How does a binder hold on to a surface that mixes charge, hydrocarbon and exposed backbone? This site on a putative pyridoxamine 5'-phosphate oxidase domain-containing protein from Enterococcus durans presents all three, with glutamates beside leucines on a helix, and lysines among small polar and nonpolar residues in nearby strands and loops.

The target sequence is: MAFLPPNKTKAEELLLANNLHPHSNYILASSRMNPVAKSATWLFLSARTSIITNLFEKPYCLVFIKDKIVAIKISGKASVTTYNKSDITNFSVKDGLNSTLIIDFLYRGEPISFYTHKNAGYRIAYSAENLKKLEMDSWQGYLRETE

The starting binder is a 126-residue nanobody: EVQLVESGGGLVQPGGSLRLSCAASGRTSSINYMAWYRQAPGKGRELVAGINRDGQTLYADSVKGRFTISRDNAKNTLYLQMNSLRPEDTAVYYCVAKELRSWGGRESPFSLRDYWGQGTLVTVSS

Structure prediction before any mutation:
């Protein structure tokens, strides 16, 4: 059975169950294979495996809060990762392929990467709506910090 | 271990009101989120309302403005005030408690533990 992304109600229940406050500050995203590191070989492998990384990317709900970014894994076993703002550097958002945005930052020096779709079908239209709101406020201020 | 006991269900006429209660006992300190689900005959379980420990609430669209969820953290009791009841609200109502876990990004071999009550029947009929 193919993965069915959560509708708005399920996404907000997920936030509440994790003591997170939904304020149009969350989007659906997919993790990208992130090279750990420092190696030209690792960067080379990442470029060569871009098609394969799409097959292994995991869906997340990303929540943007003034002092942290919370990544909630929404397939398989639940997991929650908190990226405290004080440990985030080089936050950037760039256009990707196929009407996506690529969200990148360093967390304690380690590269973290996600992508999200600008356009969404009716079931997940809330994600595209929230994305527009994040863009309007410079991603809860994270984008201004890197400029 | 957490035990949940619902009460307050019954038969009521359309337009009437009921108040459901759910008493939680046992190891309740790990419970951060509680909710009411319902299951009508021939249908799946659906969320009715949820509330976290900070008092933030979520309602299904079908019950907004008619139902109010509340929580007494000191008594570990969850309430659902149901007003303006309709025949389509007829269902078994379940109290649910969910543990909040912080795993630091690590997948665990243990699933999150959901606790469910036995359910209380609400019938809305003339």
């Amino acid at each position: 059975m193919a993965f069915l992304p959560p509708n708005k109600t399920k996404a907000e229940e997920l936030l509440l169950a994790n003591n997170l406050h939904p304020h149009s500050n969350y989007i659906l995203a997919s993790s990208r294979m992130n090279p750990v590191a420092k190696s030209a070989t690792w960067l080379f492998l990442s470029a060569r495996t871009s098609i394969i990384t799409n097959l292994f990317e995991k869906p997340y709900c990303l929540v943007f809060i003034k002092d942290k970014i919370v990544a909630i894994k929404i397939s398989g076993k639940a997991s929650v990762t908190t990226y405290n703002k004080s440990d985030i550097t080089n936050f950037s958002v760039k256009d990707g392929l196929n009407s996506t945005l690529i969200i990148d930052f360093l967390y304690r020096g380690e590269p973290i990467s996600f992508y999200t779709h600008k356009n969404a079908g009716y079931r997940i239209a809330y994600s595209a709506e929230n994305l527009k709101k994040l863009e309007m406020d410079s991603w809860q201020g994270y984008l201004r910090e890197t400029e | 271990e957490v035990q949940l006991v619902e009460s307050g269900g019954g038969l009521v006429q359309p337009g009437g009101s009921l108040r459901l209660s759910c008493a939680a006992s046992g190891r309740t300190s790990s419970i951060n989120y509680m909710a009411w689900y319902r299951q009508a005959p021939g249908k799946g379980r659906e969320l009715v309302a949820g509330i976290n420990r900070d008092g933030q609430t979520l309602y299904a669209d079908s019950v907004k403005g008619r139902f109010t969820i509340s929580r007494d953290n000191a008594k570990n009791t969850l309430y659902l005030q149901m007003n303006s009841l309709r025949p389509e609200d007829t269902a078994v109502y379940y109290c649910v408690a969910k543990e909040l876990r912080s795993w630091g990004g690590r997948e665990s071999p243990f699933s999150l533990r959901d606790y469910w009550g036995q359910g209380t029947l609400v019938t809305v009929s003339s």

All structures and binding outcomes here are computed rather than measured. Numbering runs sequentially along each chain, not by an antibody scheme. Each variant is compared with the parent sequence, meaning the best design so far.

What does S108V do at a binder CDR3 position where serine has no lasting target contact? It brings a large predicted gain and joins the parent sequence. V108 forms a backbone-to-backbone hydrogen bond with target V80, while binder E107 bonds to target S79 and binder N52 and L58 settle against target L16. Valine favors an extended backbone, which may help the loop pair with the target strand.

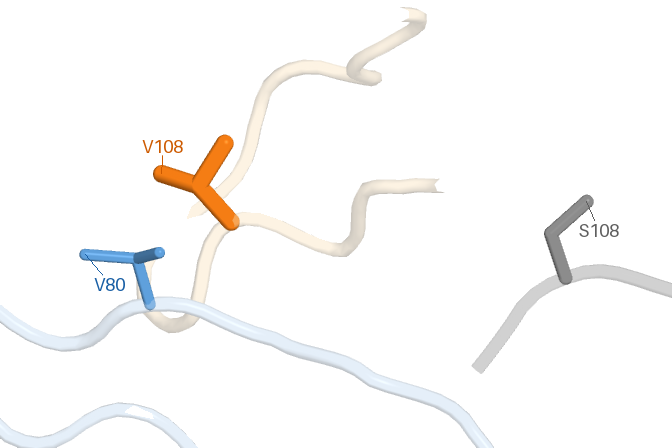
S108V near target V80, with the old binder overlaid on the new pose, the old side chain gray, the new one orange and the target blue. These views use one predicted model apiece and draw its polar contacts as dashes; the text goes by what most predictions agree on, which may be fewer bonds.

Binder Q56, in CDR2, rests against target H21, so what follows from shortening it with Q56N? The variant ranks lower and is set aside. N56 still reaches H21, but the pose shifts and binder F110 leaves target I72. Keeping a shorter amide in contact may cost some fit elsewhere.

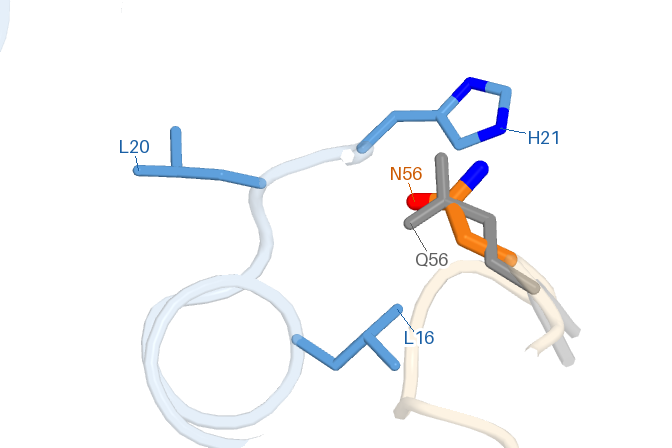
Q56N beside target L16, L20 and H21.

How does L112R fare, putting a charge where a CDR3 leucine lies against target A17? The modelled interface deteriorates sharply. R112 finds no steady partner, and binder F110 loses its packing with target L14 and I72. Leucine probably supports a nonpolar cluster that accommodates arginine poorly.

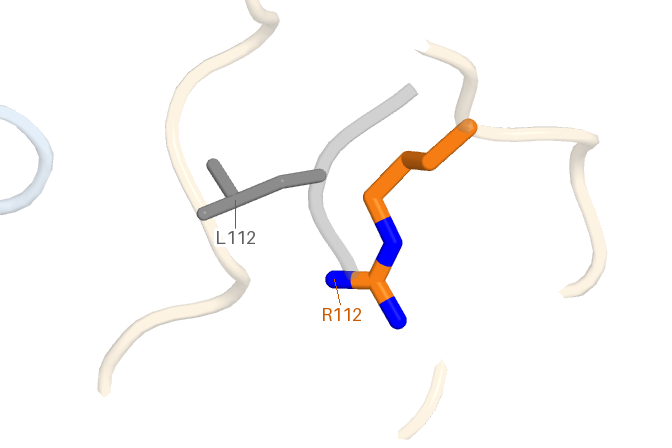
L112R, with the old binder overlaid on the new pose.

P109 in the binder's CDR3 only grazes target A78 and S79; what happens with P109Y? The predicted effect is positive, and the replacement is carried forward. Y109 lies against target K77 and S79, and binder W103 also reaches K77, although some packing on the helix is lost. A broad ring plausibly suits the hydrocarbon stem of the lysine.

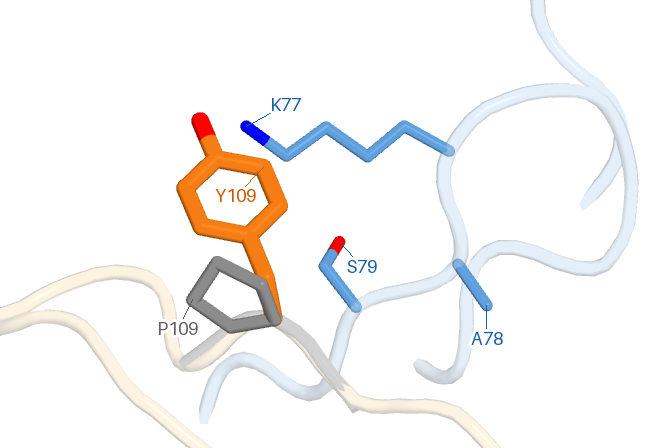
P109Y with target K77, A78 and S79.

With binder W103 now touching target K77, what comes of the smaller CDR3 ring in W103Y? This is disfavored by the calculation, so tryptophan stays. Y103 keeps no regular contact with the target, perhaps because its reach is shorter.

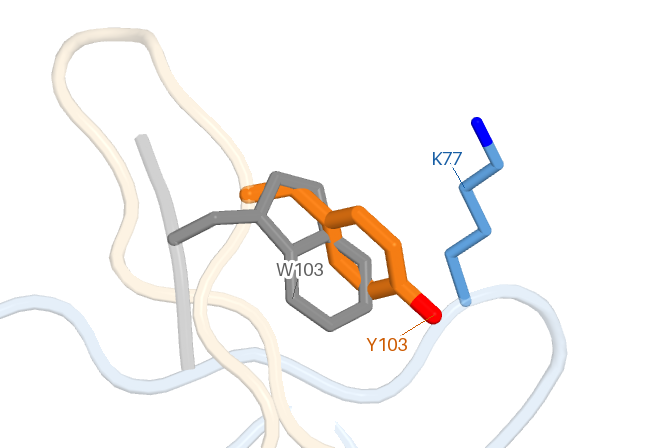
W103Y near target K77.

What about L58H, where the binder's CDR2 leucine sits against target E12 and E13? The result is a large predicted loss. Histidine hydrogen-bonds to E12 and packs against E12 and L16, so an added bond does not guarantee a higher rank. The cost of stripping water from a polar ring may outweigh it.

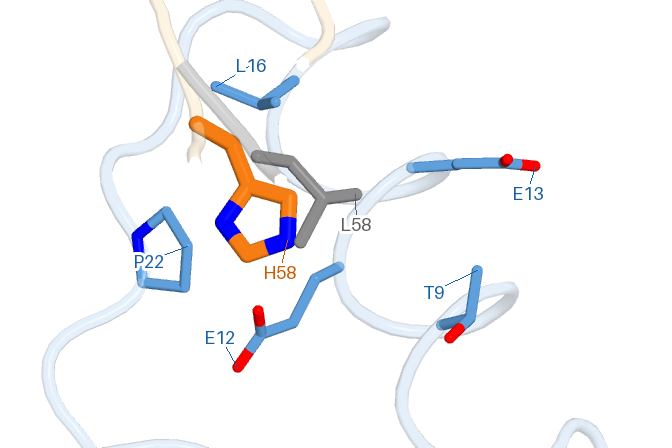
L58H among target T9, E12, E13 and L16.

Binder D54 in CDR2 brushes target N19, and binder R106 in CDR3 forms a salt bridge with target E110. What if D54N and R106Q neutralize both? The variant ranks higher, and both replacements enter the parent sequence. N54 still only brushes N19, while Q106 hydrogen-bonds to the backbone of target T82. Binder L58 trades target E13 for L16, binder Q56 loses its hydrogen bond to target H21, and binder W103 leaves target K77. The new backbone bond may help, but neither replacement can be credited alone.

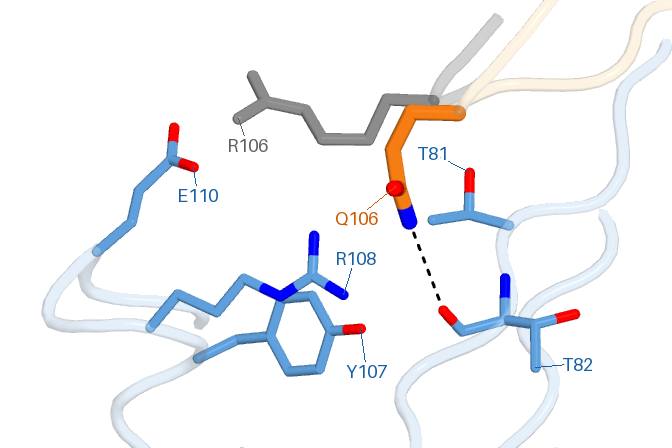
R106Q with target T81, T82 and E110.

What does E107M do to a CDR3 glutamate that pairs with target K73 and hydrogen-bonds to target S79? The calculation strongly disfavors it. Methionine merely skims target V80 and T81, and the bonds from binder Q106 and F110 to the target backbone disappear. The glutamate's polar contacts seem to hold this whole stretch in register.

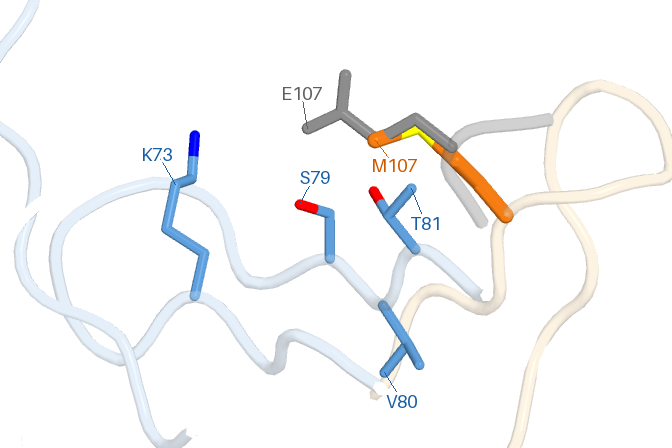
E107M with target K73, S79, V80 and T81.

Binder Y33, in CDR1, hydrogen-bonds to target E13 and packs against E13, L16 and A17, while binder Q106 bonds to the backbone of target T82. How do Y33F and Q106N fare together? They rank far lower, and no reliable pose emerges. The missing hydroxyl, the shorter amide or both could be responsible.

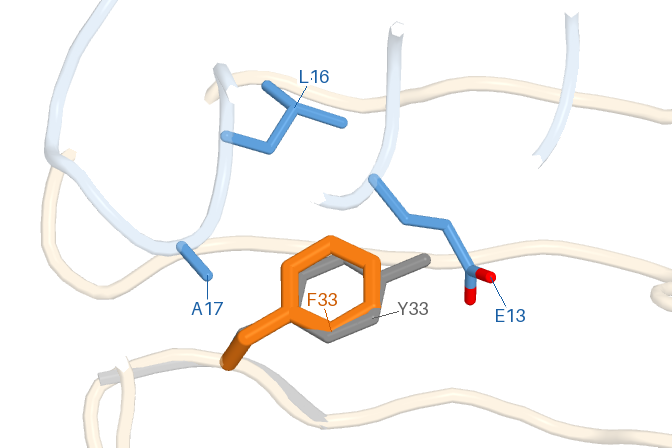
Y33F near target E13, L16 and A17, with the variant overlaid on the earlier pose.

Binder L58 now lies against target E12 and L16; what is the effect of L58N? The predicted effect is strongly negative, and the binder cannot be placed with confidence. Taken with the histidine variant, this suggests that the position needs nonpolar packing despite the acidic residues nearby.

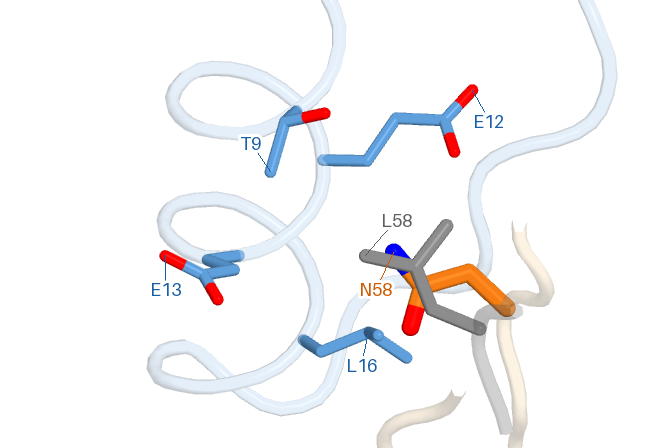
L58N with target T9, E12, E13 and L16.

In CDR3, binder F110 nestles among target L14, I72, A78, S79 and V80, with its backbone bonded to that of A78. What happens when F110W enlarges the ring? A large predicted loss follows. Tryptophan keeps all those contacts and adds a hydrogen bond to the backbone of target S79, so the contacts do not explain the outcome. Crowding is one possibility.

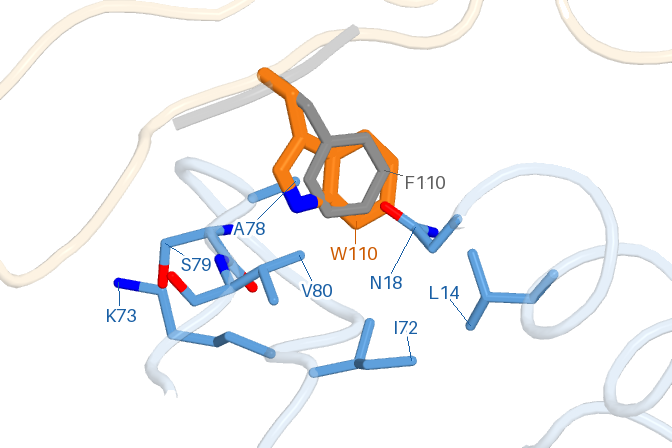
F110W among target L14, I72, A78, S79 and V80.

How does a branched side chain compare with a ring when Y109I changes the binder residue lying against target K77 and S79? The modelled interface deteriorates greatly. I109 makes only glancing contact with target A78 and S79, and the salt bridge from binder E107 to target K73 is lost, although new contacts appear elsewhere. Like proline, isoleucine probably lacks the reach to cover K77.

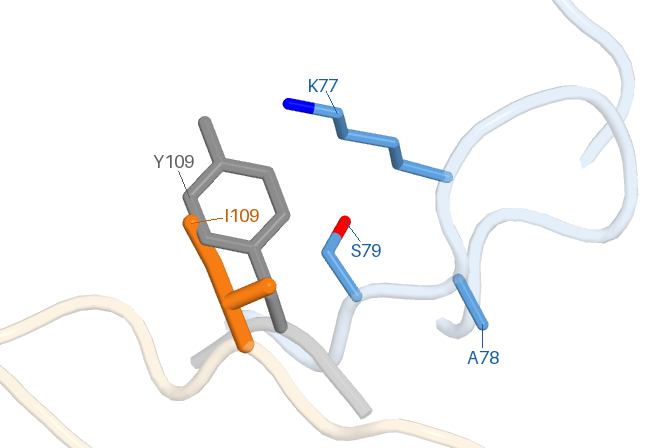
Y109I beside target K77, A78 and S79.

Binder L100, in CDR3, hardly meets target A17 and N18, so what does L100N change? The variant ranks far below the parent sequence. Asparagine makes the same faint contacts, which leaves the result unexplained, though leucine might help shape the loop itself.

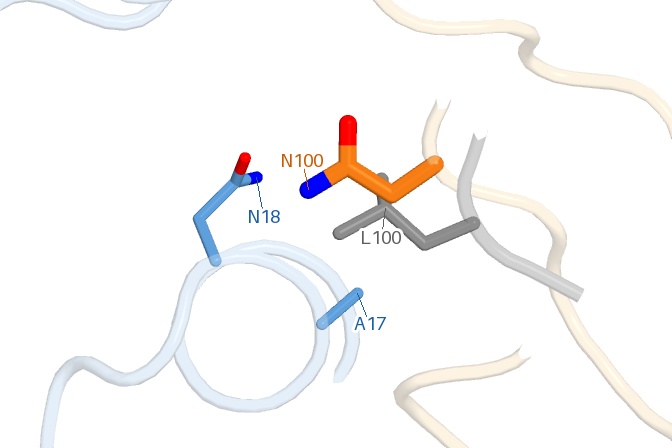
L100N near target A17 and N18.

In CDR2, binder N52 packs against target L16 and bonds to its backbone, much as binder Q106 bonds to that of target T82. What follows from N52D with Q106H? The pair is heavily disfavored by the calculation and yields no trustworthy pose. Charged aspartate cannot donate a hydrogen bond as asparagine can, and histidine differs from glutamine in geometry, so either could be at fault.

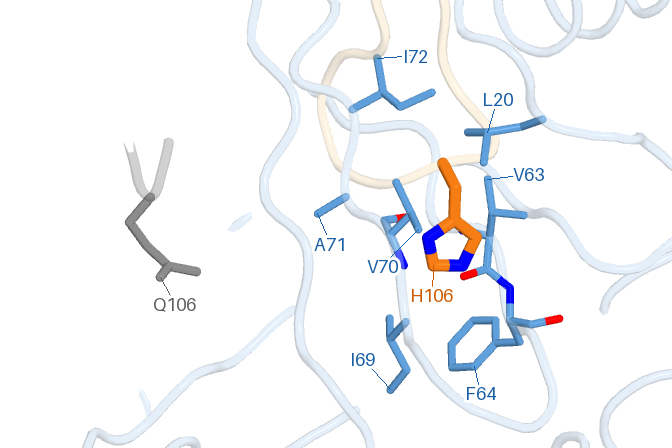
Q106H, with the variant overlaid on the earlier pose and target residues including L20, V63, F64 and I72.

What if Y33F, at the tyrosine that contacts target E13, L16 and A17, comes with N54Q, at the asparagine that grazes target N19? The predicted loss is large. The pose shifts, neither new residue holds a target contact, and binder N32 loses its bond to the backbone of target A17. Suspicion falls on the hydroxyl again, although neither variant containing Y33F isolates it.

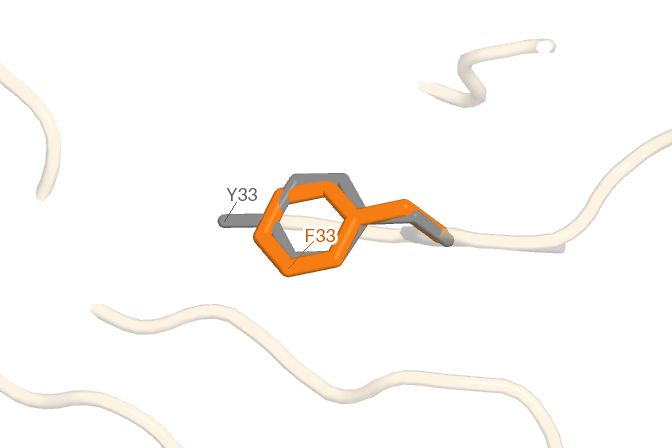
Y33F, with the old binder overlaid on the new pose.

And how does Y33V do on its own, exchanging the ring and hydroxyl that meet the target helix for a small branched group? It ranks far lower, with no dependable pose. This does isolate position 33, and suggests that tyrosine's packing, its bond to target E13 or both are needed.

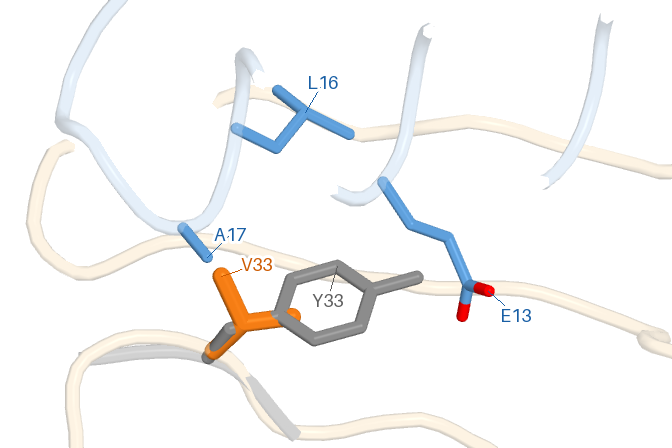
Y33V near target E13, L16 and A17, with the variant overlaid on the earlier pose.

Binder K98, at the base of CDR3, has no persistent target contact; what does the charge-preserving K98R do? Its predicted effect is strongly negative. Arginine just reaches target E13 and A17, and binder L58 regains target E13. These contacts do not account for the loss, though the bulkier group might disturb the base of the loop.

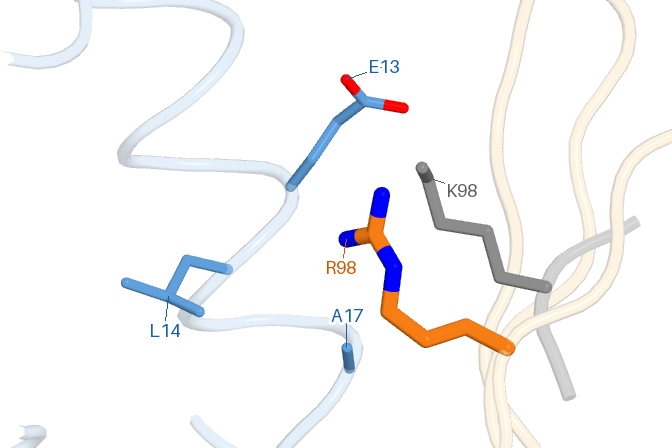
K98R with target E13, L14 and A17.

The best design overall carries D54N, R106Q, S108V and P109Y, and ranks far higher than the start. Its sequence is: EVQLVESGGGLVQPGGSLRLSCAASGRTSSINYMAWYRQAPGKGRELVAGINRNGQTLYADSVKGRFTISRDNAKNTLYLQMNSLRPEDTAVYYCVAKELRSWGGQEVYFSLRDYWGQGTLVTVSS

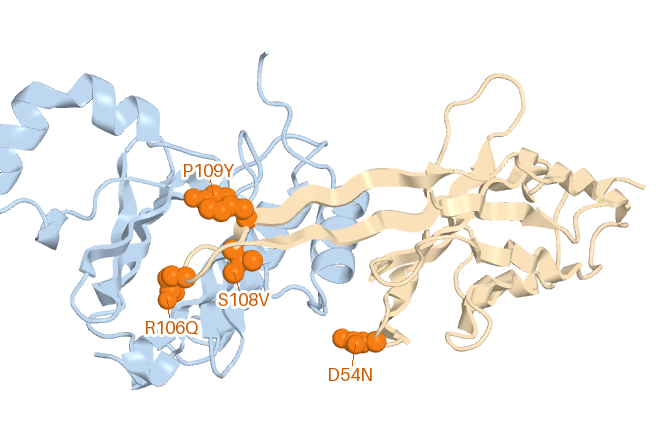
The final complex, with the target pale blue, the binder pale orange and the side chains that differ from the start as orange spheres.

What, then, does this target want from a binder? Along its strand and the adjoining loop, the predictions favor a CDR3 that pairs backbone with backbone, binder V108 with target V80 and binder F110 with target A78. They favor glutamate at binder position 107 for target K73 and S79, tyrosine at 109 for target K77, and phenylalanine at 110 for the nonpolar patch around target L14 and I72. Glutamine at 106 reaches the backbone of target T82, though its predicted benefit is seen only together with asparagine at 54.

Along the helix, the predictions favor binder Y33 bonding to target E13, which framework Y37 and L47 also contact, and leucines at binder positions 58 and 112 against target L16 and A17. The confidently modelled final interface also has binder N32 and N52 bonding to the helix backbone and binder Q56 resting on target H21.

The calculation disfavors polar replacements for binder leucines 58, 100 and 112, a larger ring at 110, smaller side chains at 33, 56, 103 and 109, methionine at 107 and arginine at 98. Neither an extra hydrogen bond nor a conservative replacement assures a predicted gain, and residues that scarcely meet the target can still matter greatly.